Engineer: This site on a DUF1883 domain-containing protein mixes acidic side chains with prolines and aromatic rings, so a binder has to cover nonpolar surface while accommodating the charges beside it. Our binder is a nanobody.

Target: MSEKSFVEYAWDFLERGSVLVVTLSGPANLRLMDPENFAAYQDGEQHKFHGGLARRAPYRIKVPRSGPWYLAIDLDGLGTRGVRHSVDVQEPVKFEP

Starting binder: QWQLVESGGGLVQAGGSLRLSCTASGFPISDFYSAWYRQTAGNEREWVAFIATSGSTYYAKSVKGRFTISRDNAKNTVYLQMNSLKPEDTAVYYCATFGRTGGGRLTFHWGQGTPVTVSS

Co-folded model of the target and the binder:
Amino acid sequence: MSEKSFVEYAWDFLERGSVLVVTLSGPANLRLMDPENFAAYQDGEQHKFHGGLARRAPYRIKVPRSGPWYLAIDLDGLGTRGVRHSVDVQEPVKFEP
Amino acid sequence: QWQLVESGGGLVQAGGSLRLSCTASGFPISDFYSAWYRQTAGNEREWVAFIATSGSTYYAKSVKGRFTISRDNAKNTVYLQMNSLKPEDTAVYYCATFGRTGGGRLTFHWGQGTPVTVSS
């Protein structure tokens, strides 16, 4: 049994093109994952994610497909603790063609 | 062992209907989120519909109003009722379940898929 080494946000549904606006008090890894990849991430297995190392805030991540999503915030490889965080969701911008 | 088995796929004329079933064994489906995905040749799997443990349902824009996801806890089965089918709905349909077990970790399981062909 392993302890969590990350903070998570979960959404039952995010629409394609929504933007996650992440505010951080310091650098952190941001990993937006679908449920399959989040399960793999938890298990230390190969996984795919959107996002990356955020060195500045706010950091913006576009949701690539509609559906359920998980955002993991971790400090792996960064040697720090106690990064404060918050996430706002902006709905997709609707443009007429 | 945890398993998901889809059934109900087949060949149908455009405008027709099919009902897909996904029966779980080894775990109670009521404790888990359930979803349907579909995949066409050469493409990644695409989310179709989702039912939360609360019973809340969500649909991809391309199927909203035509498809209905539902759950029968007594039969340990999730359904996808597909109406007004179009040739574009042709795909292999996969059931998926995910949720947390007693240890708090998310588990995720795919079914093996059931093919659906919609002819014009």

Analyst: All structures and binding changes here are computed predictions, not lab measurements. Numbering is sequential along each chain, with no antibody scheme. Edits are always in the binder, and each variant is compared with the template, the best design so far.

Engineer: Take T53V with F108L. In CDR2, T53 has no stable target contact, while F108 in CDR3 rests against target P35 and E36. What happens to binding?

Analyst: Predicted binding decreases. L108 reaches the same residues and V53 stays free, but binder W110 loses its hydrogen bond to target E36. The ring at 108 may help position that framework neighbour.

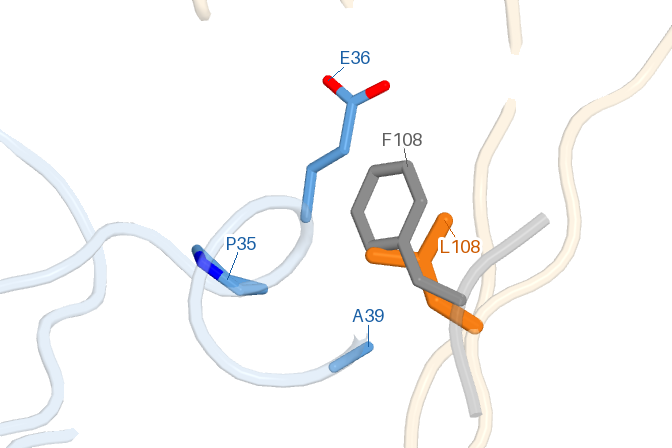
F108L beside target P35, E36 and A39, with the old side chain gray, the new one orange and target residues blue. Only one of the repeated predictions is pictured each time, with dashes for its possible hydrogen bonds; the text follows the consensus of the predictions, so the two can differ.

Engineer: How would A52V with F108L change the interaction? A52 in CDR2 grazes target D12, and F108 covers target P35 and E36.

Analyst: It would likely weaken it. V52 packs against target D12 and L108 keeps its partners, but binder W110 loses both bonding and packing with target E36. F108L, common to both variants, is the suspect, though it is not isolated.

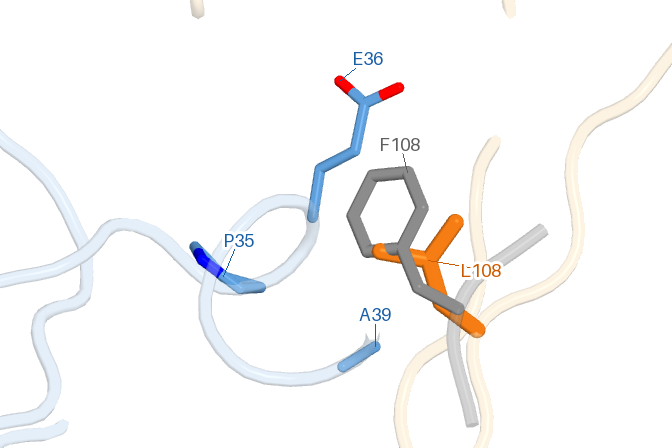
F108L with target P35, E36 and A39.

Engineer: Does P28T with F98W cost us anything? P28 in CDR1 has no steady partner, and F98 in CDR3 lies against target P35 and P68.

Analyst: No, it gains predicted binding and becomes the template. W98 keeps both prolines, T28 stays free, and binder L106 shifts from target P35 to A39. The broader ring may cover the prolines better, although P28T could contribute.

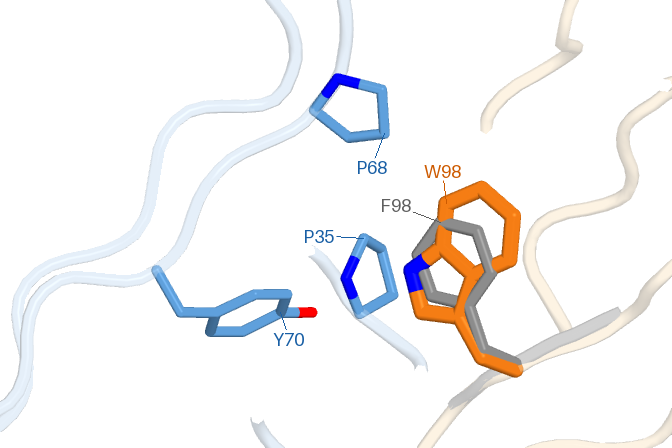
F98W among target P35, P68 and Y70.

Engineer: What do A52T and S56T in CDR2 do to affinity? A52 brushes target D12, while S56 has no lasting contact.

Analyst: They raise predicted affinity, and both join the template. T52 still only brushes target D12 and T56 finds no partner, so the contacts don't explain the gain.

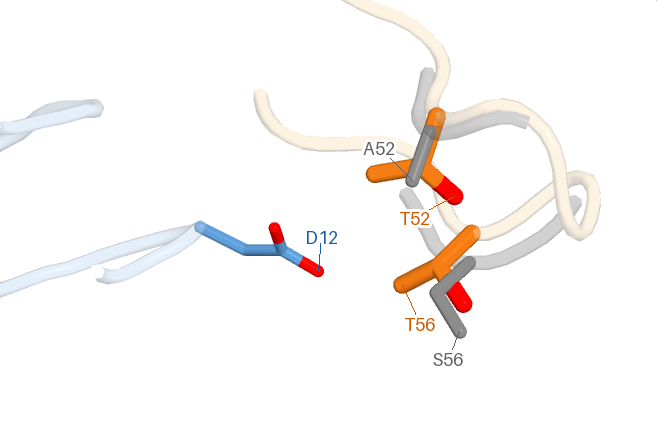
A52T and S56T with target D12.

Engineer: Does R100I with T107F outperform the template? In CDR3, R100 forms a salt bridge with target E8, and T107 skims target A39.

Analyst: No, it is predicted to underperform by a wide margin. Neither new residue holds a contact, although binder F50 gains packing against target D12. Leaving that glutamate without its polar partner plausibly contributes.

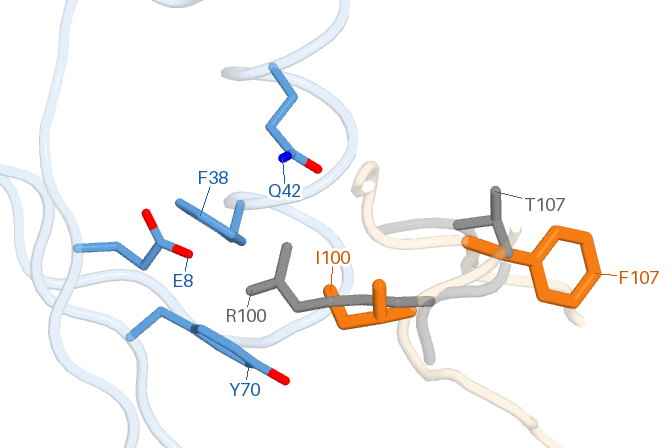
R100I and T107F with target E8, F38, Q42 and Y70.

Engineer: Were the binder to carry Y33F and L106F, how would it fare? Y33 in CDR1 packs against and hydrogen-bonds to target D12. L106 in CDR3 meets target F38, A39 and Y70, with a backbone hydrogen bond to Q42.

Analyst: Likely better, and both edits carry forward. F106 keeps those contacts and adds target P35, suggesting that a ring fills this nonpolar patch more fully. F33 still packs against target D12, so the lost hydrogen bond seems dispensable. Neither edit can take sole credit.

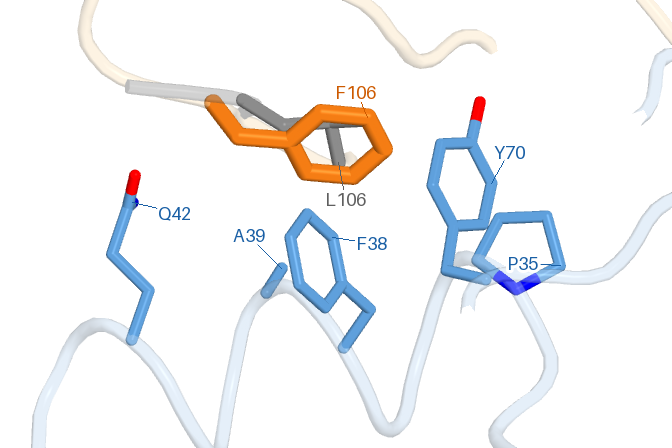
L106F among target P35, F38, A39, Q42 and Y70.

Engineer: Suppose I introduce R100H and R105N. These CDR3 arginines form salt bridges with target E8 and D43, respectively. What happens?

Analyst: Predicted binding stays about level, so the template stands. H100 hydrogen-bonds to target E8, and N105 grazes target Q42. Binder W98 gains a hydrogen bond to target Y70, while binder F106 loses its backbone bond. Neither salt bridge seems essential, perhaps because new bonds compensate.

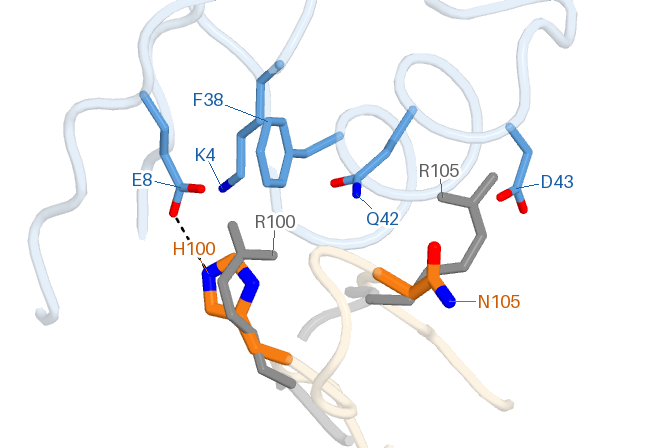
R100H and R105N with target E8, Q42 and D43.

Engineer: How would W98M with F106S change things? W98 covers target P35 and P68, while F106 spans target P35, F38, A39 and Y70.

Analyst: It is expected to weaken binding sharply. No reliable bound arrangement emerges, so new contacts can't be read. Removing both rings probably strips out central packing.

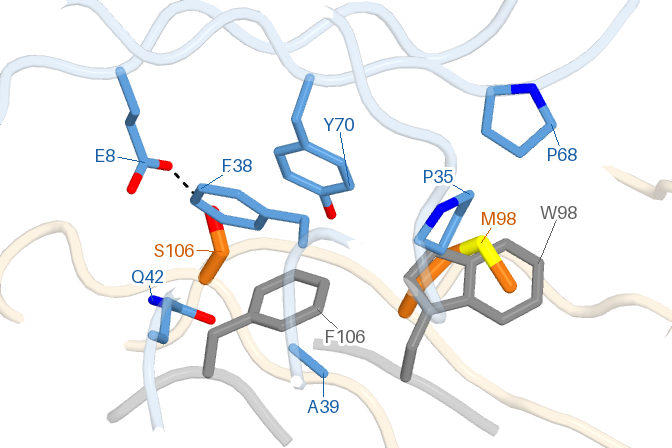
W98M and F106S with target P35, F38, P68 and Y70.

Engineer: Do the reversions T52A and F106L cost anything? In the current template, T52 packs against target D12, and F106 covers the patch from target P35 to Y70.

Analyst: Yes, predicted binding falls. A52 only grazes target D12, and L106 loses target P35 while keeping its other contacts. Thinner packing at either position could be responsible.

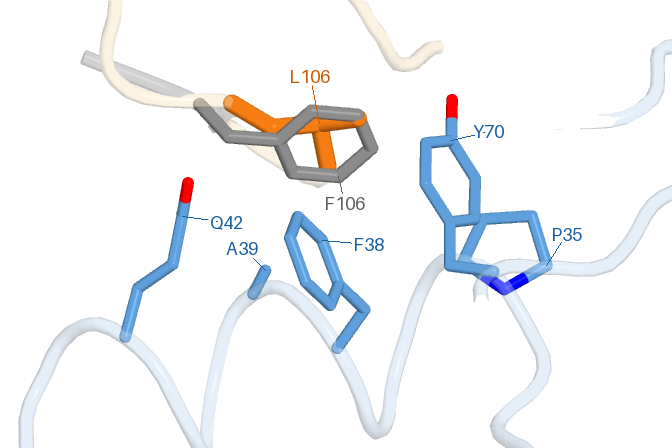
F106L among target P35, F38, A39, Q42 and Y70.

Engineer: What do W98K and F108V do to affinity? Both rings touch target P35, with W98 also on target P68 and F108 on target E36.

Analyst: They greatly reduce predicted affinity, leaving no dependable model of the complex. Lysine probably suits the prolines poorly, and valine offers less surface than a ring.

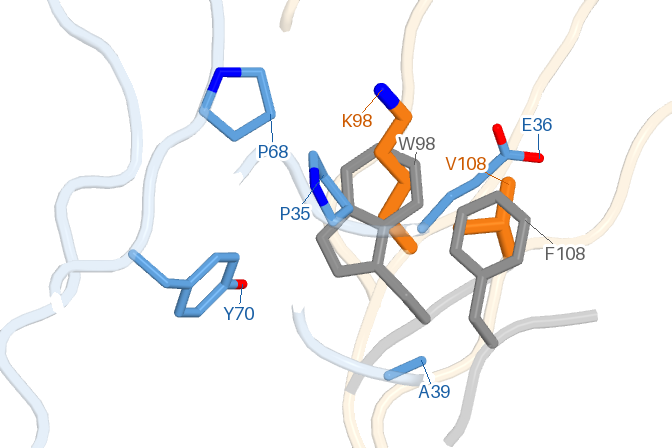
W98K and F108V with target P35, E36 and P68.

Engineer: Does I29V with T107V beat the template? I29 in CDR1 has no stable contact, and T107 skims target A39.

Analyst: No, predicted performance is on par, and neither edit is kept. V29 stays free and V107 still skims that alanine, suggesting that these peripheral positions tolerate modest edits.

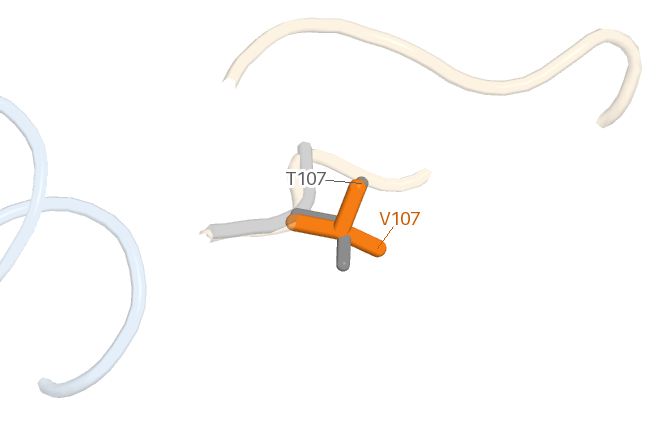
T107V, with no target residue close enough to draw.

Engineer: How would a variant with Y58W and T107V fare? Y58 in CDR2 leans on target F13, and T107 lightly touches target A39.

Analyst: Likely worse. Both positions keep their contacts, but binder T52 loses its packing against target D12. Framework W47 in the binder also loses target G67 and its hydrogen bond to the target S66 backbone. The bulkier W58 may unsettle this flank.

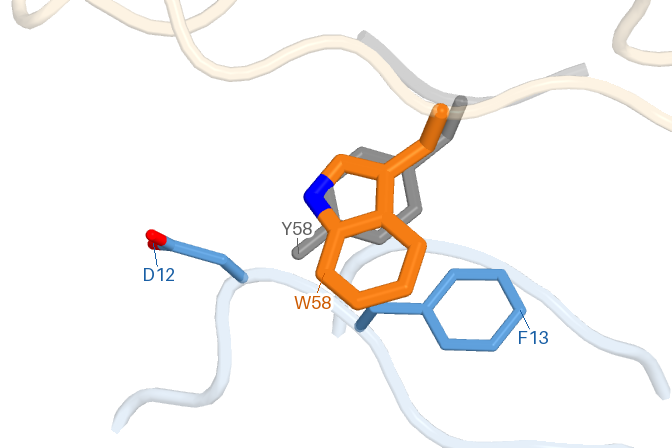
Y58W beside target D12 and F13.

Engineer: Say I introduce W98L and F106L, replacing the rings on the target's two prolines and its F38 patch. What happens to binding?

Analyst: Predicted binding drops steeply. L98 loses target P68, and L106 loses target A39. Binder W47 also gives up its hydrogen bond, and binder T52 its packing. Leucines seem too small to span this surface, despite being nonpolar.

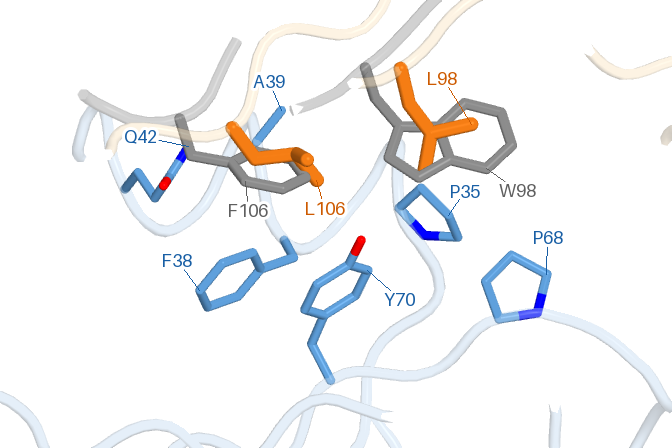
W98L and F106L with target P35, F38, A39, P68 and Y70.

Engineer: How would R100Y with F108Y alter the interaction? R100 pairs with target E8, and F108 sits against target P35 and E36.

Analyst: It would likely weaken it greatly. Y100 packs against and hydrogen-bonds to target E8, and Y108 keeps both partners. Elsewhere, binder E44 loses a salt bridge with target K48, and binder W47 leaves target G67. The local contacts don't explain so large a loss.

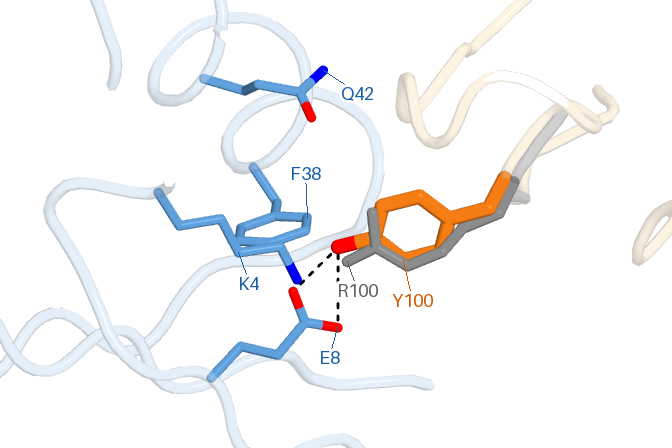
R100Y with target K4, E8, F38 and Q42.

Engineer: Is there a cost to Y58I with W98M? Y58 touches target F13, and W98 bridges target P35 and P68.

Analyst: Yes, a large predicted one. I58 meets target D12 and F13, but M98 reaches only target P35. In the binder, E44 loses its salt bridge, W47 its hydrogen bond, and F50 its contact with target F13. Like leucine, methionine may be a poor bridge between the prolines, though Y58I could share the blame.

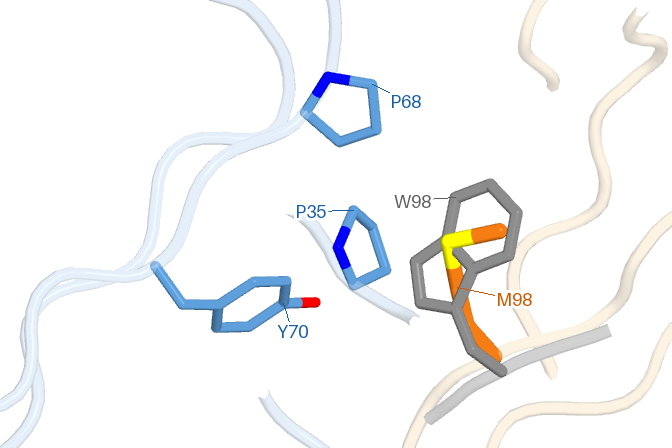
W98M among target P35, P68 and Y70.

Engineer: What do F50R and F106Y do to affinity? F50 in CDR2 contacts target D12, F13 and P68. F106 covers target P35, F38, A39 and Y70, its backbone bonding to Q42.

Analyst: They sharply lower computed affinity. R50 forms a salt bridge with target D12 and bonds to its backbone, but leaves target F13. Y106 loses target P35 and trades the Q42 bond for packing. Neighbouring contacts rearrange too, with binder F33 losing its packing. Both positions may prefer a purely nonpolar ring, even with an acid nearby.

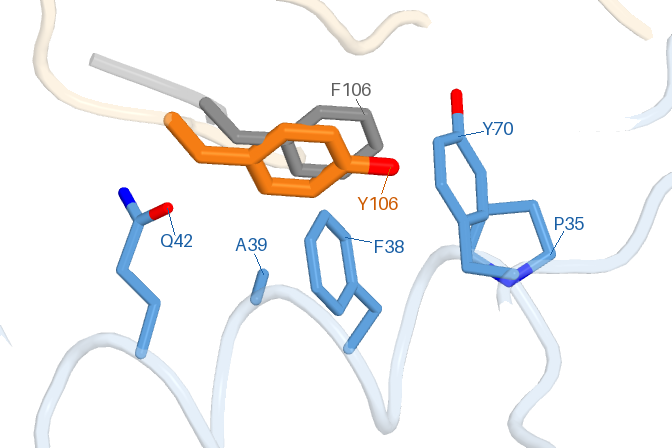
F106Y among target P35, F38, A39, Q42 and Y70.

Engineer: Does F33T with G103S outperform the template? F33 rests on target D12, and G103 in CDR3 has no regular partner.

Analyst: No, predicted binding is about equal, so the template stays. Neither new residue holds a contact. Binder Y58 picks up target D12, perhaps compensating, while binder F50 loses target F13.

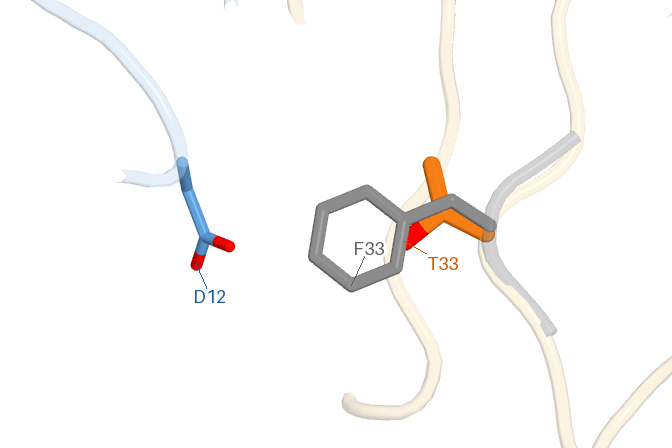
F33T beside target D12.

Engineer: Were the binder to carry W98F and T101D, how would it fare? W98 lies on target P35 and P68, while T101 in CDR3 has no steady contact.

Analyst: Likely worse. F98 keeps both prolines, D101 stays free, and contact with target G67 passes from binder W47 to F50. The smaller ring may cover less, or the added negative charge may suit this acidic site poorly.

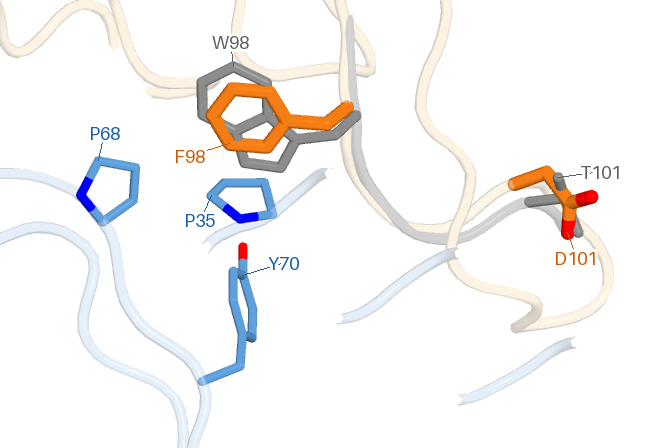
W98F and T101D with target P35, P68 and Y70.

Engineer: Which design comes out best overall?

Analyst: The one carrying P28T, Y33F, A52T, S56T, F98W and L106F. It is predicted to bind far better than the start, with a confidently modelled interface.

Final binder: QWQLVESGGGLVQAGGSLRLSCTASGFTISDFFSAWYRQTAGNEREWVAFITTSGTTYYAKSVKGRFTISRDNAKNTVYLQMNSLKPEDTAVYYCATWGRTGGGRFTFHWGQGTPVTVSS

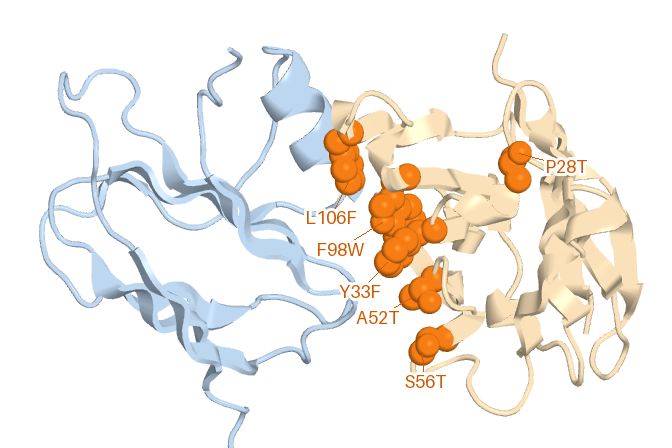
The final complex, with the target pale blue, the binder pale orange and side chains that differ from the start as orange spheres.

Engineer: So what does this target want from a binder?

Analyst: The predictions favor an aromatic cluster around target P35. Binder W98 extends to target P68, binder F106 covers target F38, A39 and Y70, and binder F108 and W110 meet target E36. On the other flank, they favor keeping binder W47, F50, T52 and Y58 against the target loops bearing D12, F13 and S66 to P68.

Binder E44, R100 and R105 pair with target K48, E8 and D43, respectively, although neutral polar residues appear able to replace the arginines. Binder positions 29, 33, 103 and 107 tolerate some change.

Because the edits come in pairs, these preferences remain inferences. Still, the predictions argue against shrinking the binder's rings at 98, 106 or 108, enlarging the one at 58, putting a purely nonpolar side chain at 100, or trading packing at 50 and 106 for charge or polarity.